# Antibody Fv mutations against a Halorubrum PadR domain

The target was the transcription regulator PadR N-terminal domain-containing protein from Halorubrum.

Target sequence (residues cited without a prefix): MSSDSTTPTTDPETHRIRHTDLTMFQIDILAVCARLEASLGEVKGLAIKDGLEDVIGKPVNHGRLYPNLDELATKGLIEKGKIDDRSNSYRVTQEGFRVLDERRDHIARAIDGGA

Starting Fv (heavy chain H: and light chain L:, each numbered sequentially): VH: EVKLLESGPGLVAPSESLSITCTISGFSLSKYQISWIRQPPGKGLEWLGVIYTDGEAYFNSLFKSRLSITRDNSKSQVFLEMDSLQTDDTAMYYCAKKNLAFGFAYWGQGTSVTVSS VL: EIVMTQSPKFMSTSIGDRVNITCKATQNIMDAVTWYQQKPGQSPQALIFLADDRFTGVPARFTGSGSGTDFTLTINNVKSEDLADYFCLQSLEVPYTFGSGTKLEIK

A model of the two together, with the target as the first chain:
Amino acid sequence: MSSDSTTPTTDPETHRIRHTDLTMFQIDILAVCARLEASLGEVKGLAIKDGLEDVIGKPVNHGRLYPNLDELATKGLIEKGKIDDRSNSYRVTQEGFRVLDERRDHIARAIDGGA
Amino acid sequence: EVKLLESGPGLVAPSESLSITCTISGFSLSKYQISWIRQPPGKGLEWLGVIYTDGEAYFNSLFKSRLSITRDNSKSQVFLEMDSLQTDDTAMYYCAKKNLAFGFAYWGQGTSVTVSS
Amino acid sequence: EIVMTQSPKFMSTSIGDRVNITCKATQNIMDAVTWYQQKPGQSPQALIFLADDRFTGVPARFTGSGSGTDFTLTINNVKSEDLADYFCLQSLEVPYTFGSGTKLEIK
Repeated sequence: MSSDSTTPTTDPETHRIRHTDLTMFQIDILAVCARLEASLGEVKGLAIKDGLEDVIGKPVNHGRLYPNLDELATKGLIEKGKIDDRSNSYRVTQEGFRVLDERRDHIARAIDGGA
Repeated sequence: EVKLLESGPGLVAPSESLSITCTISGFSLSKYQISWIRQPPGKGLEWLGVIYTDGEAYFNSLFKSRLSITRDNSKSQVFLEMDSLQTDDTAMYYCAKKNLAFGFAYWGQGTSVTVSS
Repeated sequence: EIVMTQSPKFMSTSIGDRVNITCKATQNIMDAVTWYQQKPGQSPQALIFLADDRFTGVPARFTGSGSGTDFTLTINNVKSEDLADYFCLQSLEVPYTFGSGTKLEIK
């Protein structure tokens, strides 16, 4: 399987986030957020929490989730927007999708025996 | 169309056990959590517990020692078991599906359980 | 456990009136509140999710507001079909908890 990615060229000295720089929980956040964007339009943190619980099969504590959303936003992998003064929306950035693609390719390469 | 349907015994003698089945259609049970909620006559709603997709269940602490929740994804069914029923366990029993940030958006019609000798 | 304190317990009102029902949470639950209507003999039906968003098909005269710990369901221009019990639910953390309910009667 080939991937048709238009990944930008590396900046001269900036460290680029690798999928291995993220915890598995953070990768799951990106994947769930990306999936929910198509069905909900605006994705709130509570929707991500509930989506994660359905995928992971266990309760997800909001005190664990929101600091990880903030870390992903600081890393430029998720864009944190405001719906109003009290509510935030989330969307996966182009860089966030690049990291997800990197993770997908890594797993696919292992499963396919390096094909 | 998402549907949930409860089926239970109707009448239970005191000190006996309750078994209720929630049969679902319109979604893949394997992908979603299901909660049980009850409502004693003329009273409010009491959340009893939830079963997650990994098969682990979590319970309201008031009922924890008496409850068991299990699932059979191949039959699209979730099961509530409650031990040592007393007359104050008389209630309408519901299963409900939580849908993302929407709370319990889908409820069964409920099944009435009366605990009486 | 997060306790939802709902008020009033009972309310009698006239057609055309405006009704406010409140829920207070014992801790910050952001906007993780869902409001339900339960007509006699029926299962609860969801009205409002995420504190202020209406479910599809719910009349615009039902509005929700609030965030954090204080939440309000407002029914504008009350109609005879609004005779029901109303409940709030917090769904941030297990155990999920309901408010005690408000019985709305129409004069």

Every structure and every effect on binding reported here came from computation, not experiment.

Round 1. The mutations were L to Y at position H:100 and Y to N at position L:96. H:L100, in CDR-H3, lay against L36 and L40, while L:Y96 only grazed E53. Computed binding stayed about level, and the starting design remained the running best. H:Y100 hydrogen-bonded to R35 and packed against L36, A47, D50 and G51, and L:N96 made no lasting contact. Losses elsewhere, including the H:K98 salt bridge to D50, may have offset the gains.

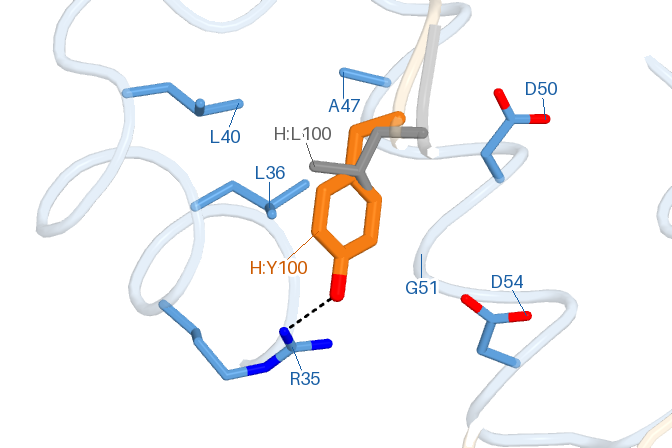
L to Y at position H:100 near R35, L36 and D50, with the old side chain gray, the new one orange and target residues blue. These views use one predicted model apiece and draw its polar contacts as dashes; a bond that most other predictions lack is treated as absent in the text.

Round 2. Y to M at position H:58 was paired with L to G at position H:100. The tyrosine had rested on P59, and the leucine on L36 and L40. Computed binding went down sharply, and the complex could not be modelled reliably. Glycine offers no side chain to cover those target leucines, a plausible cause, though neither mutation was tested alone.

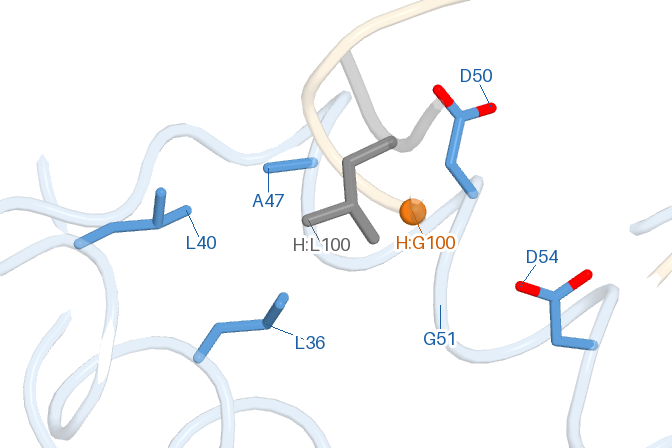
L to G at position H:100, with L36, L40, A47 and D50.

Round 3. This variant carried K to Q at position H:31, at the fringe of D54, and Y to L at position H:58, over P59. It was far inferior by the score and had no dependable pose. The modest contacts of the original residues did not explain so large a drop.

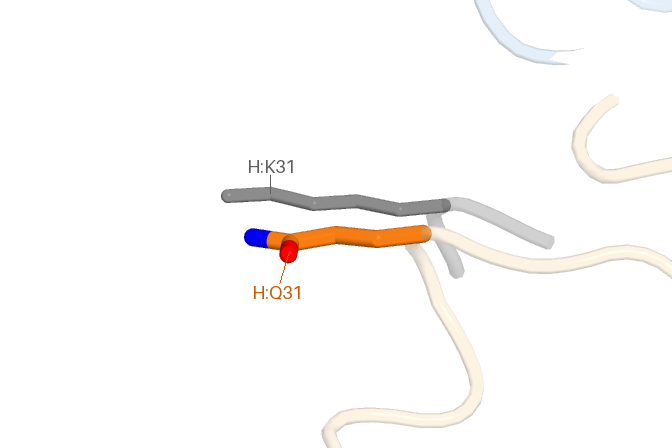
K to Q at position H:31, laid onto the earlier design's pose, with no target residue close enough to draw.

Round 4. The mutation was E to D at position L:93, in CDR-L3, where the glutamate touched N61 and hydrogen-bonded to H62 and its backbone. It was predicted to be harmless but was not kept. L:D93 lost the N61 contact yet preserved the bonds to H62, suggesting that either carboxylate could serve the histidine.

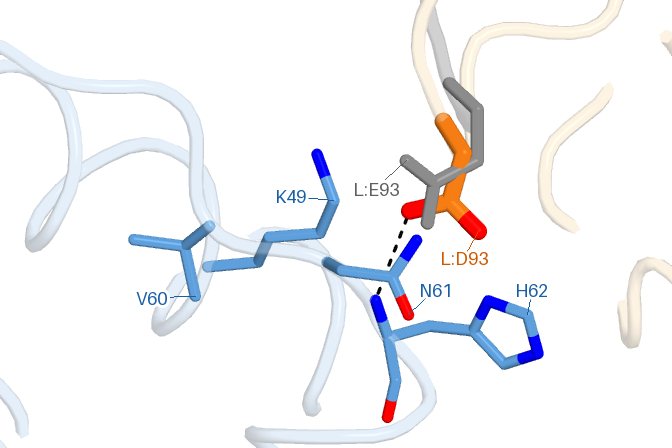
E to D at position L:93, with N61 and H62.

Round 5. D to N at position H:54 came with N to Q at position H:99. H:D54 had touched G57 and formed a salt bridge with K58, while H:N99 had no persistent target contact. Computed binding went up, and this became the running best. H:N54 gave up the salt bridge and hydrogen-bonded to the G57 backbone, H:Q99 still made no stable contact, and H:L100 gained packing on D50. An amide, which can donate hydrogen bonds, may have suited the loop backbone, but the gain belonged to the pair.

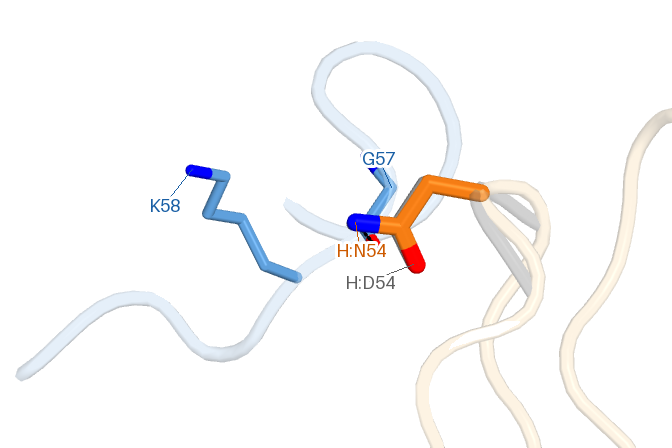
D to N at position H:54, with G57 and K58.

Round 6. The mutations, both in CDR-L1, were M to V at position L:30 and D to W at position L:31. The methionine had packed against Y66, and the aspartate had formed salt bridges with K44 and R86. Together they were predicted to weaken binding greatly, leaving the pose uncertain. A bulky, uncharged tryptophan may have fitted that basic patch poorly, and valine may have fallen short of Y66.

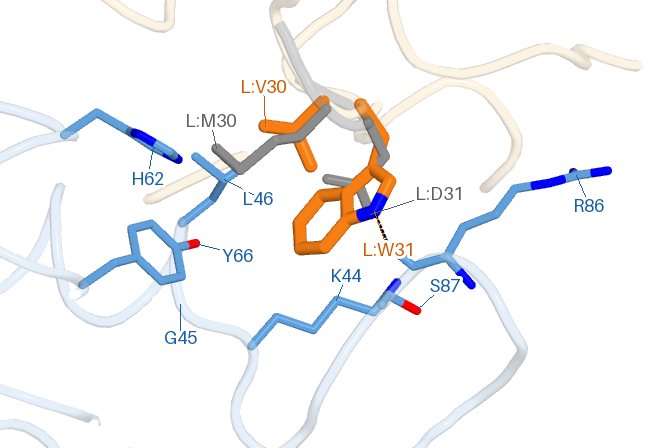
D to W at position L:31 and M to V at position L:30, with K44, Y66 and R86.

Round 7. Y to R at position H:52 was combined with D to E at position L:31. H:Y52, in CDR-H2, lay across E53, G57, K58 and P59, and L:D31 paired with K44 and R86. The combination was predicted to be very harmful, and no trustworthy pose emerged. Since glutamate preserved the charge at L:31, losing the ring at H:52 seemed the likelier cause.

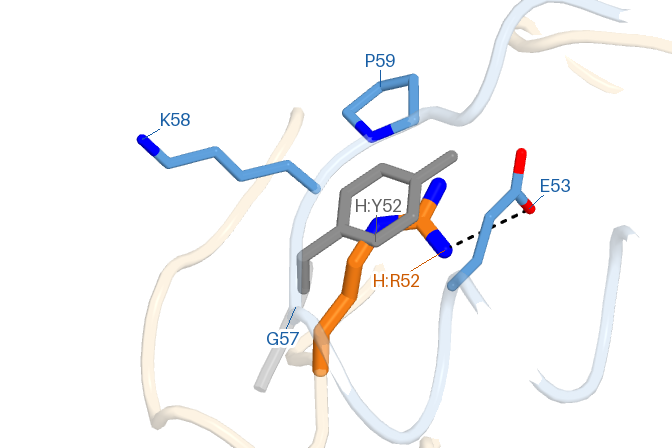
Y to R at position H:52, with E53, G57, K58 and P59.

Round 8. N to D at position H:54 restored the starting residue, alongside L to Y at position L:50. H:N54 had bonded to the G57 backbone, and L:L50 had packed against K44 and L46. Computed binding fell steeply, with no reliable pose. Earlier designs had docked with H:D54, so crowding by the larger L:Y50 was the stronger suspect.

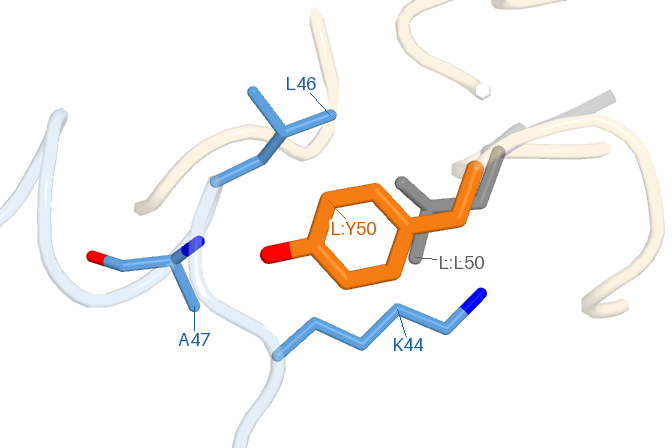
L to Y at position L:50, with K44, L46 and A47.

Round 9. Y to L at position H:58, the contact with P59, was now tried alone. The variant was about equal by the score, and the running best stood. Leucine still packed on P59, while other contacts shifted: H:Q33 gained a hydrogen bond to E53, and L:D53 lost its salt bridge to K44. The proline apparently did not require an aromatic partner, and this mutation alone probably did not account for round 3.

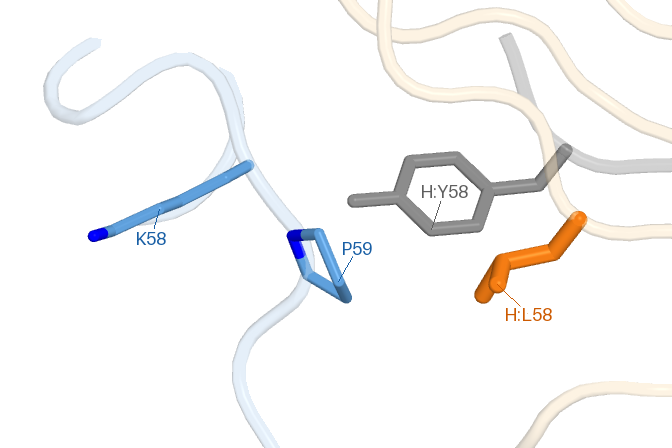
Y to L at position H:58, with K58 and P59.

Round 10. The only mutation was Y to L at position H:52, where the ring spanned E53 and the G57 to P59 loop. It was predicted to weaken binding severely, and the Fv found no convincing pose. This isolated the position: hydrophobicity alone was evidently insufficient, and the broad, flat ring probably mattered.

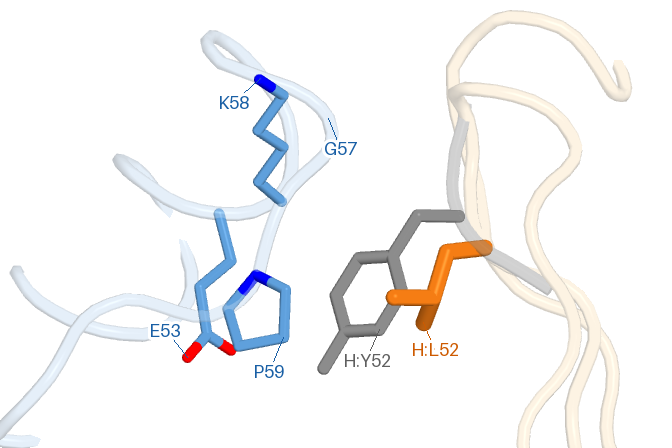
Y to L at position H:52, with E53, G57, K58 and P59.

Round 11. F to M at position H:102 altered a CDR-H3 residue with no sustained target contact. The variant was superior by the score and became the running best. H:M102 made no such contact either, so the interface did not explain the gain. An indirect effect on loop shape or on packing between the antibody chains was possible.

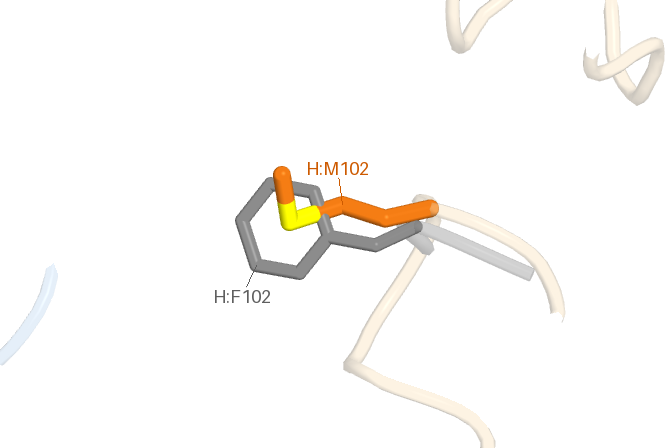
F to M at position H:102, with no target residue close enough to draw.

Round 12. L to P at position L:50 accompanied L to F at position L:92. L:L50 had touched K44 and L46, while L:L92 had packed against K49 and H62 and hydrogen-bonded through its backbone to K49. Computed binding went down, and the pair was dropped. The backbones of L:P50 and L:F92 bonded to K44 and H62, respectively, and the phenylalanine packed on H62. These contacts apparently did not make up for losing those with L46 and K49.

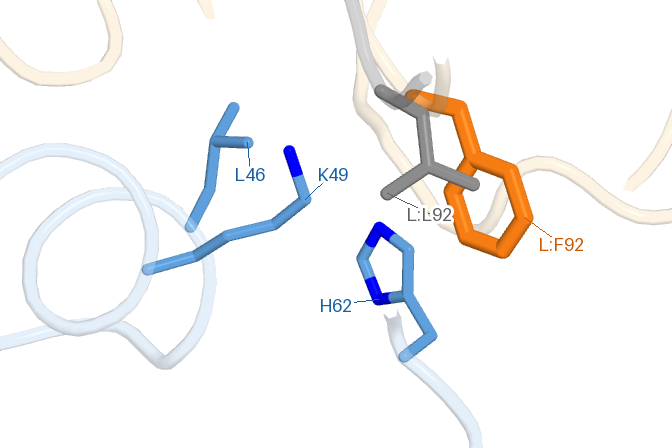
L to F at position L:92, with L46, K49 and H62.

Round 13. K to D at position H:31 reversed the charge of a residue that only brushed D54. Computed binding hardly moved, and the mutation was not kept. The aspartate stayed equally peripheral, suggesting that charge here mattered little and leaving round 3 unexplained.

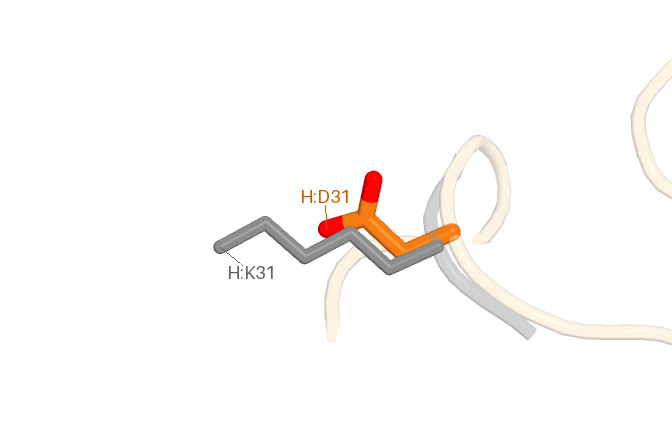
K to D at position H:31, with no target residue close enough to draw.

Round 14. The mutations were Y to E at position H:52, over E53 and the G57 to P59 loop, and L to V at position L:92, against K49 and H62. The result was far inferior by the score, without a credible pose. As in rounds 7 and 10, losing the ring could have sufficed, and glutamate may also have repelled E53. The effect of valine could not be separated.

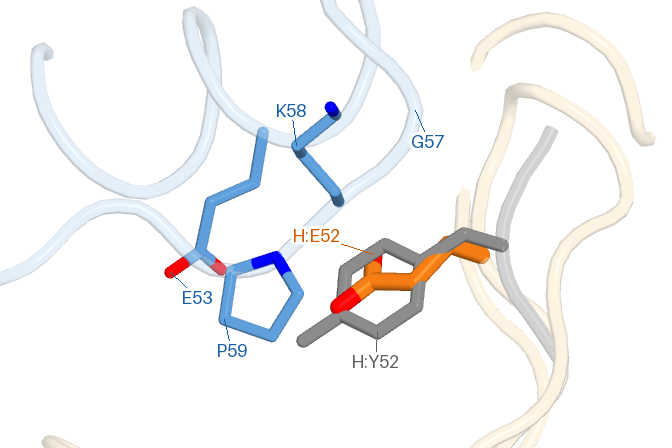
Y to E at position H:52, laid onto the earlier design's pose, with E53, G57, K58 and P59.

Round 15. T to P at position H:53 was paired with A to G at position H:101. H:T53 had packed on D54 and hydrogen-bonded to its backbone. H:A101 had touched L46 and A47, with a backbone hydrogen bond to D50. The pair was predicted to strengthen binding and became the running best. H:P53 kept only the packing and H:G101 only the backbone bond, and H:N54 lost its bond to G57. However, H:Q33 gained a hydrogen bond to D54, and H:K98 a salt bridge to E53. The altered loops may have seated better on this acidic helix, though neither mutation could be credited alone.

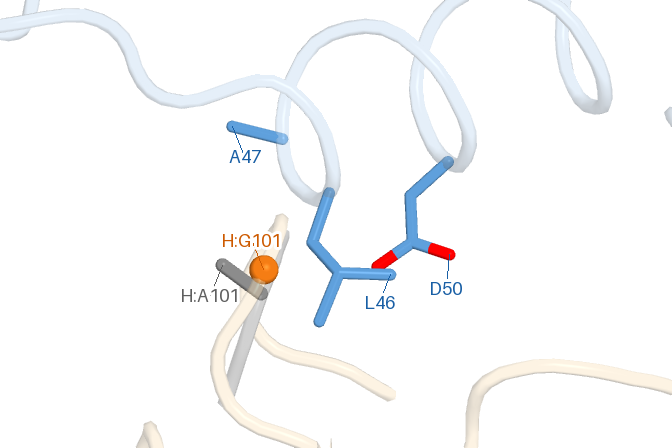
A to G at position H:101, with L46, A47 and D50.

Round 16. Y to S at position H:32 came with L to H at position L:92. H:Y32 had skimmed D54, and L:L92 had packed on H62 with its backbone bonded to K49. The mutations were predicted to be strongly harmful. H:S32 remained marginal, and L:H92 packed on and hydrogen-bonded to H62. The K49 bond disappeared, as did bonds from H:Q33 to E53 and the D54 backbone, and from L:E93 to N61. Either mutation might have unsettled these neighbors.

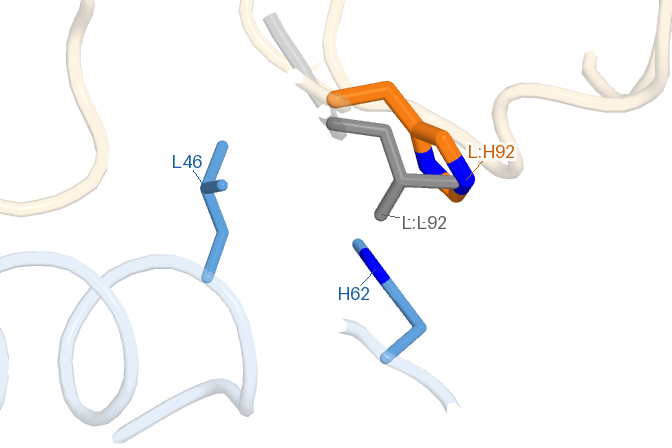
L to H at position L:92, with L46 and H62.

Round 17. The mutation was M to L at position L:30, which rested against Y66. It was predicted to be neutral and was not carried forward. Leucine packed on Y66 too, so a similarly sized nonpolar side chain seemed sufficient.

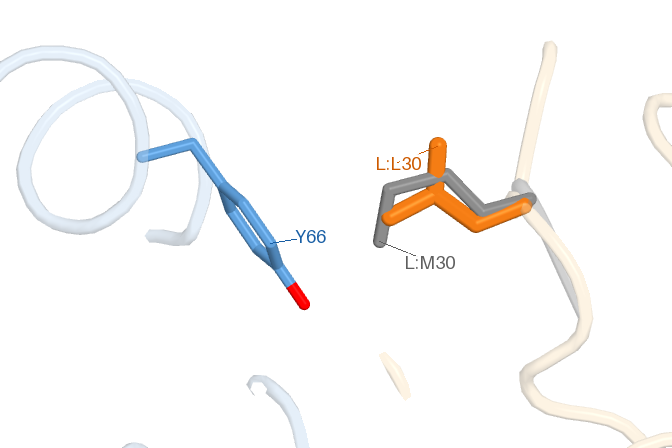
M to L at position L:30, with Y66.

Round 18. K to R at position H:31, at the edge of D54, was combined with K to F at position H:98, whose lysine formed salt bridges with D50 and E53. Computed binding dropped heavily, and the pose was unresolved. Replacing a positive charge with a nonpolar ring beside these carboxylates was the likely cause, although it was not isolated.

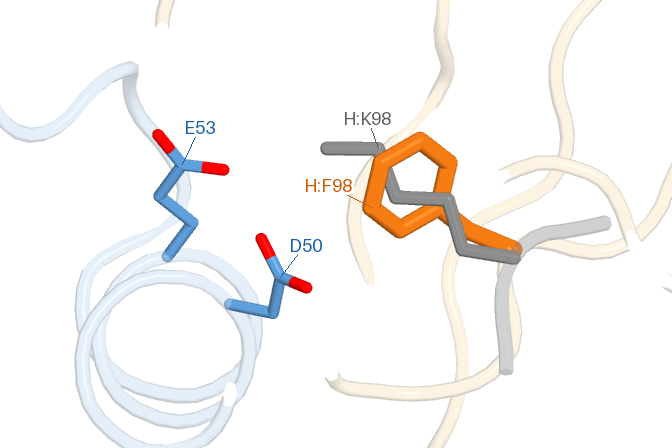
K to F at position H:98, with D50 and E53.

The overall best was the round 15 design, far superior to the start by the score and with a confidently modelled interface. It carried H:P53, H:N54, H:Q99, H:G101 and H:M102, with the light chain unchanged.

Final sequence: VH: EVKLLESGPGLVAPSESLSITCTISGFSLSKYQISWIRQPPGKGLEWLGVIYPNGEAYFNSLFKSRLSITRDNSKSQVFLEMDSLQTDDTAMYYCAKKQLGMGFAYWGQGTSVTVSS VL: EIVMTQSPKFMSTSIGDRVNITCKATQNIMDAVTWYQQKPGQSPQALIFLADDRFTGVPARFTGSGSGTDFTLTINNVKSEDLADYFCLQSLEVPYTFGSGTKLEIK

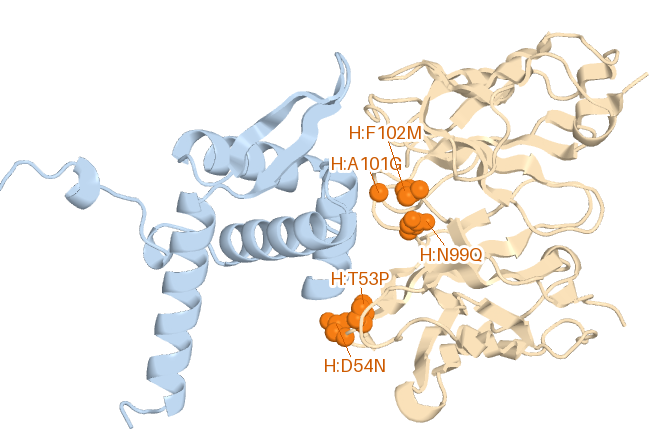
The whole final complex, with the target pale blue, the binder pale orange and side chains that differ from the start as orange spheres.

The predictions favored meeting the target's acidic helix (D50, E53 and D54) with a positive charge at H:98, an amide at H:33 and a backbone hydrogen bond from H:101. The clearest preference was tyrosine at H:52, across the G57 to P59 loop. Nonpolar packing came from H:100 on L36, tyrosine or leucine at H:58 on P59, and methionine or leucine at L:30 on Y66. The best light chain offered leucines at L:50 and L:92 to L46 and H62, and carboxylates at L:53 and L:93 to K44 and H62. Proline at H:53 with glycine at H:101, and asparagine at H:54 with glutamine at H:99, were favored as pairs, while methionine at H:102 was predicted to help on its own.

The predictions argued most directly against removing the H:52 ring. On evidence from paired mutations only, they also disfavored losing the H:98 charge, putting glycine at H:100, and replacing L:D31, L:L50 or L:L92.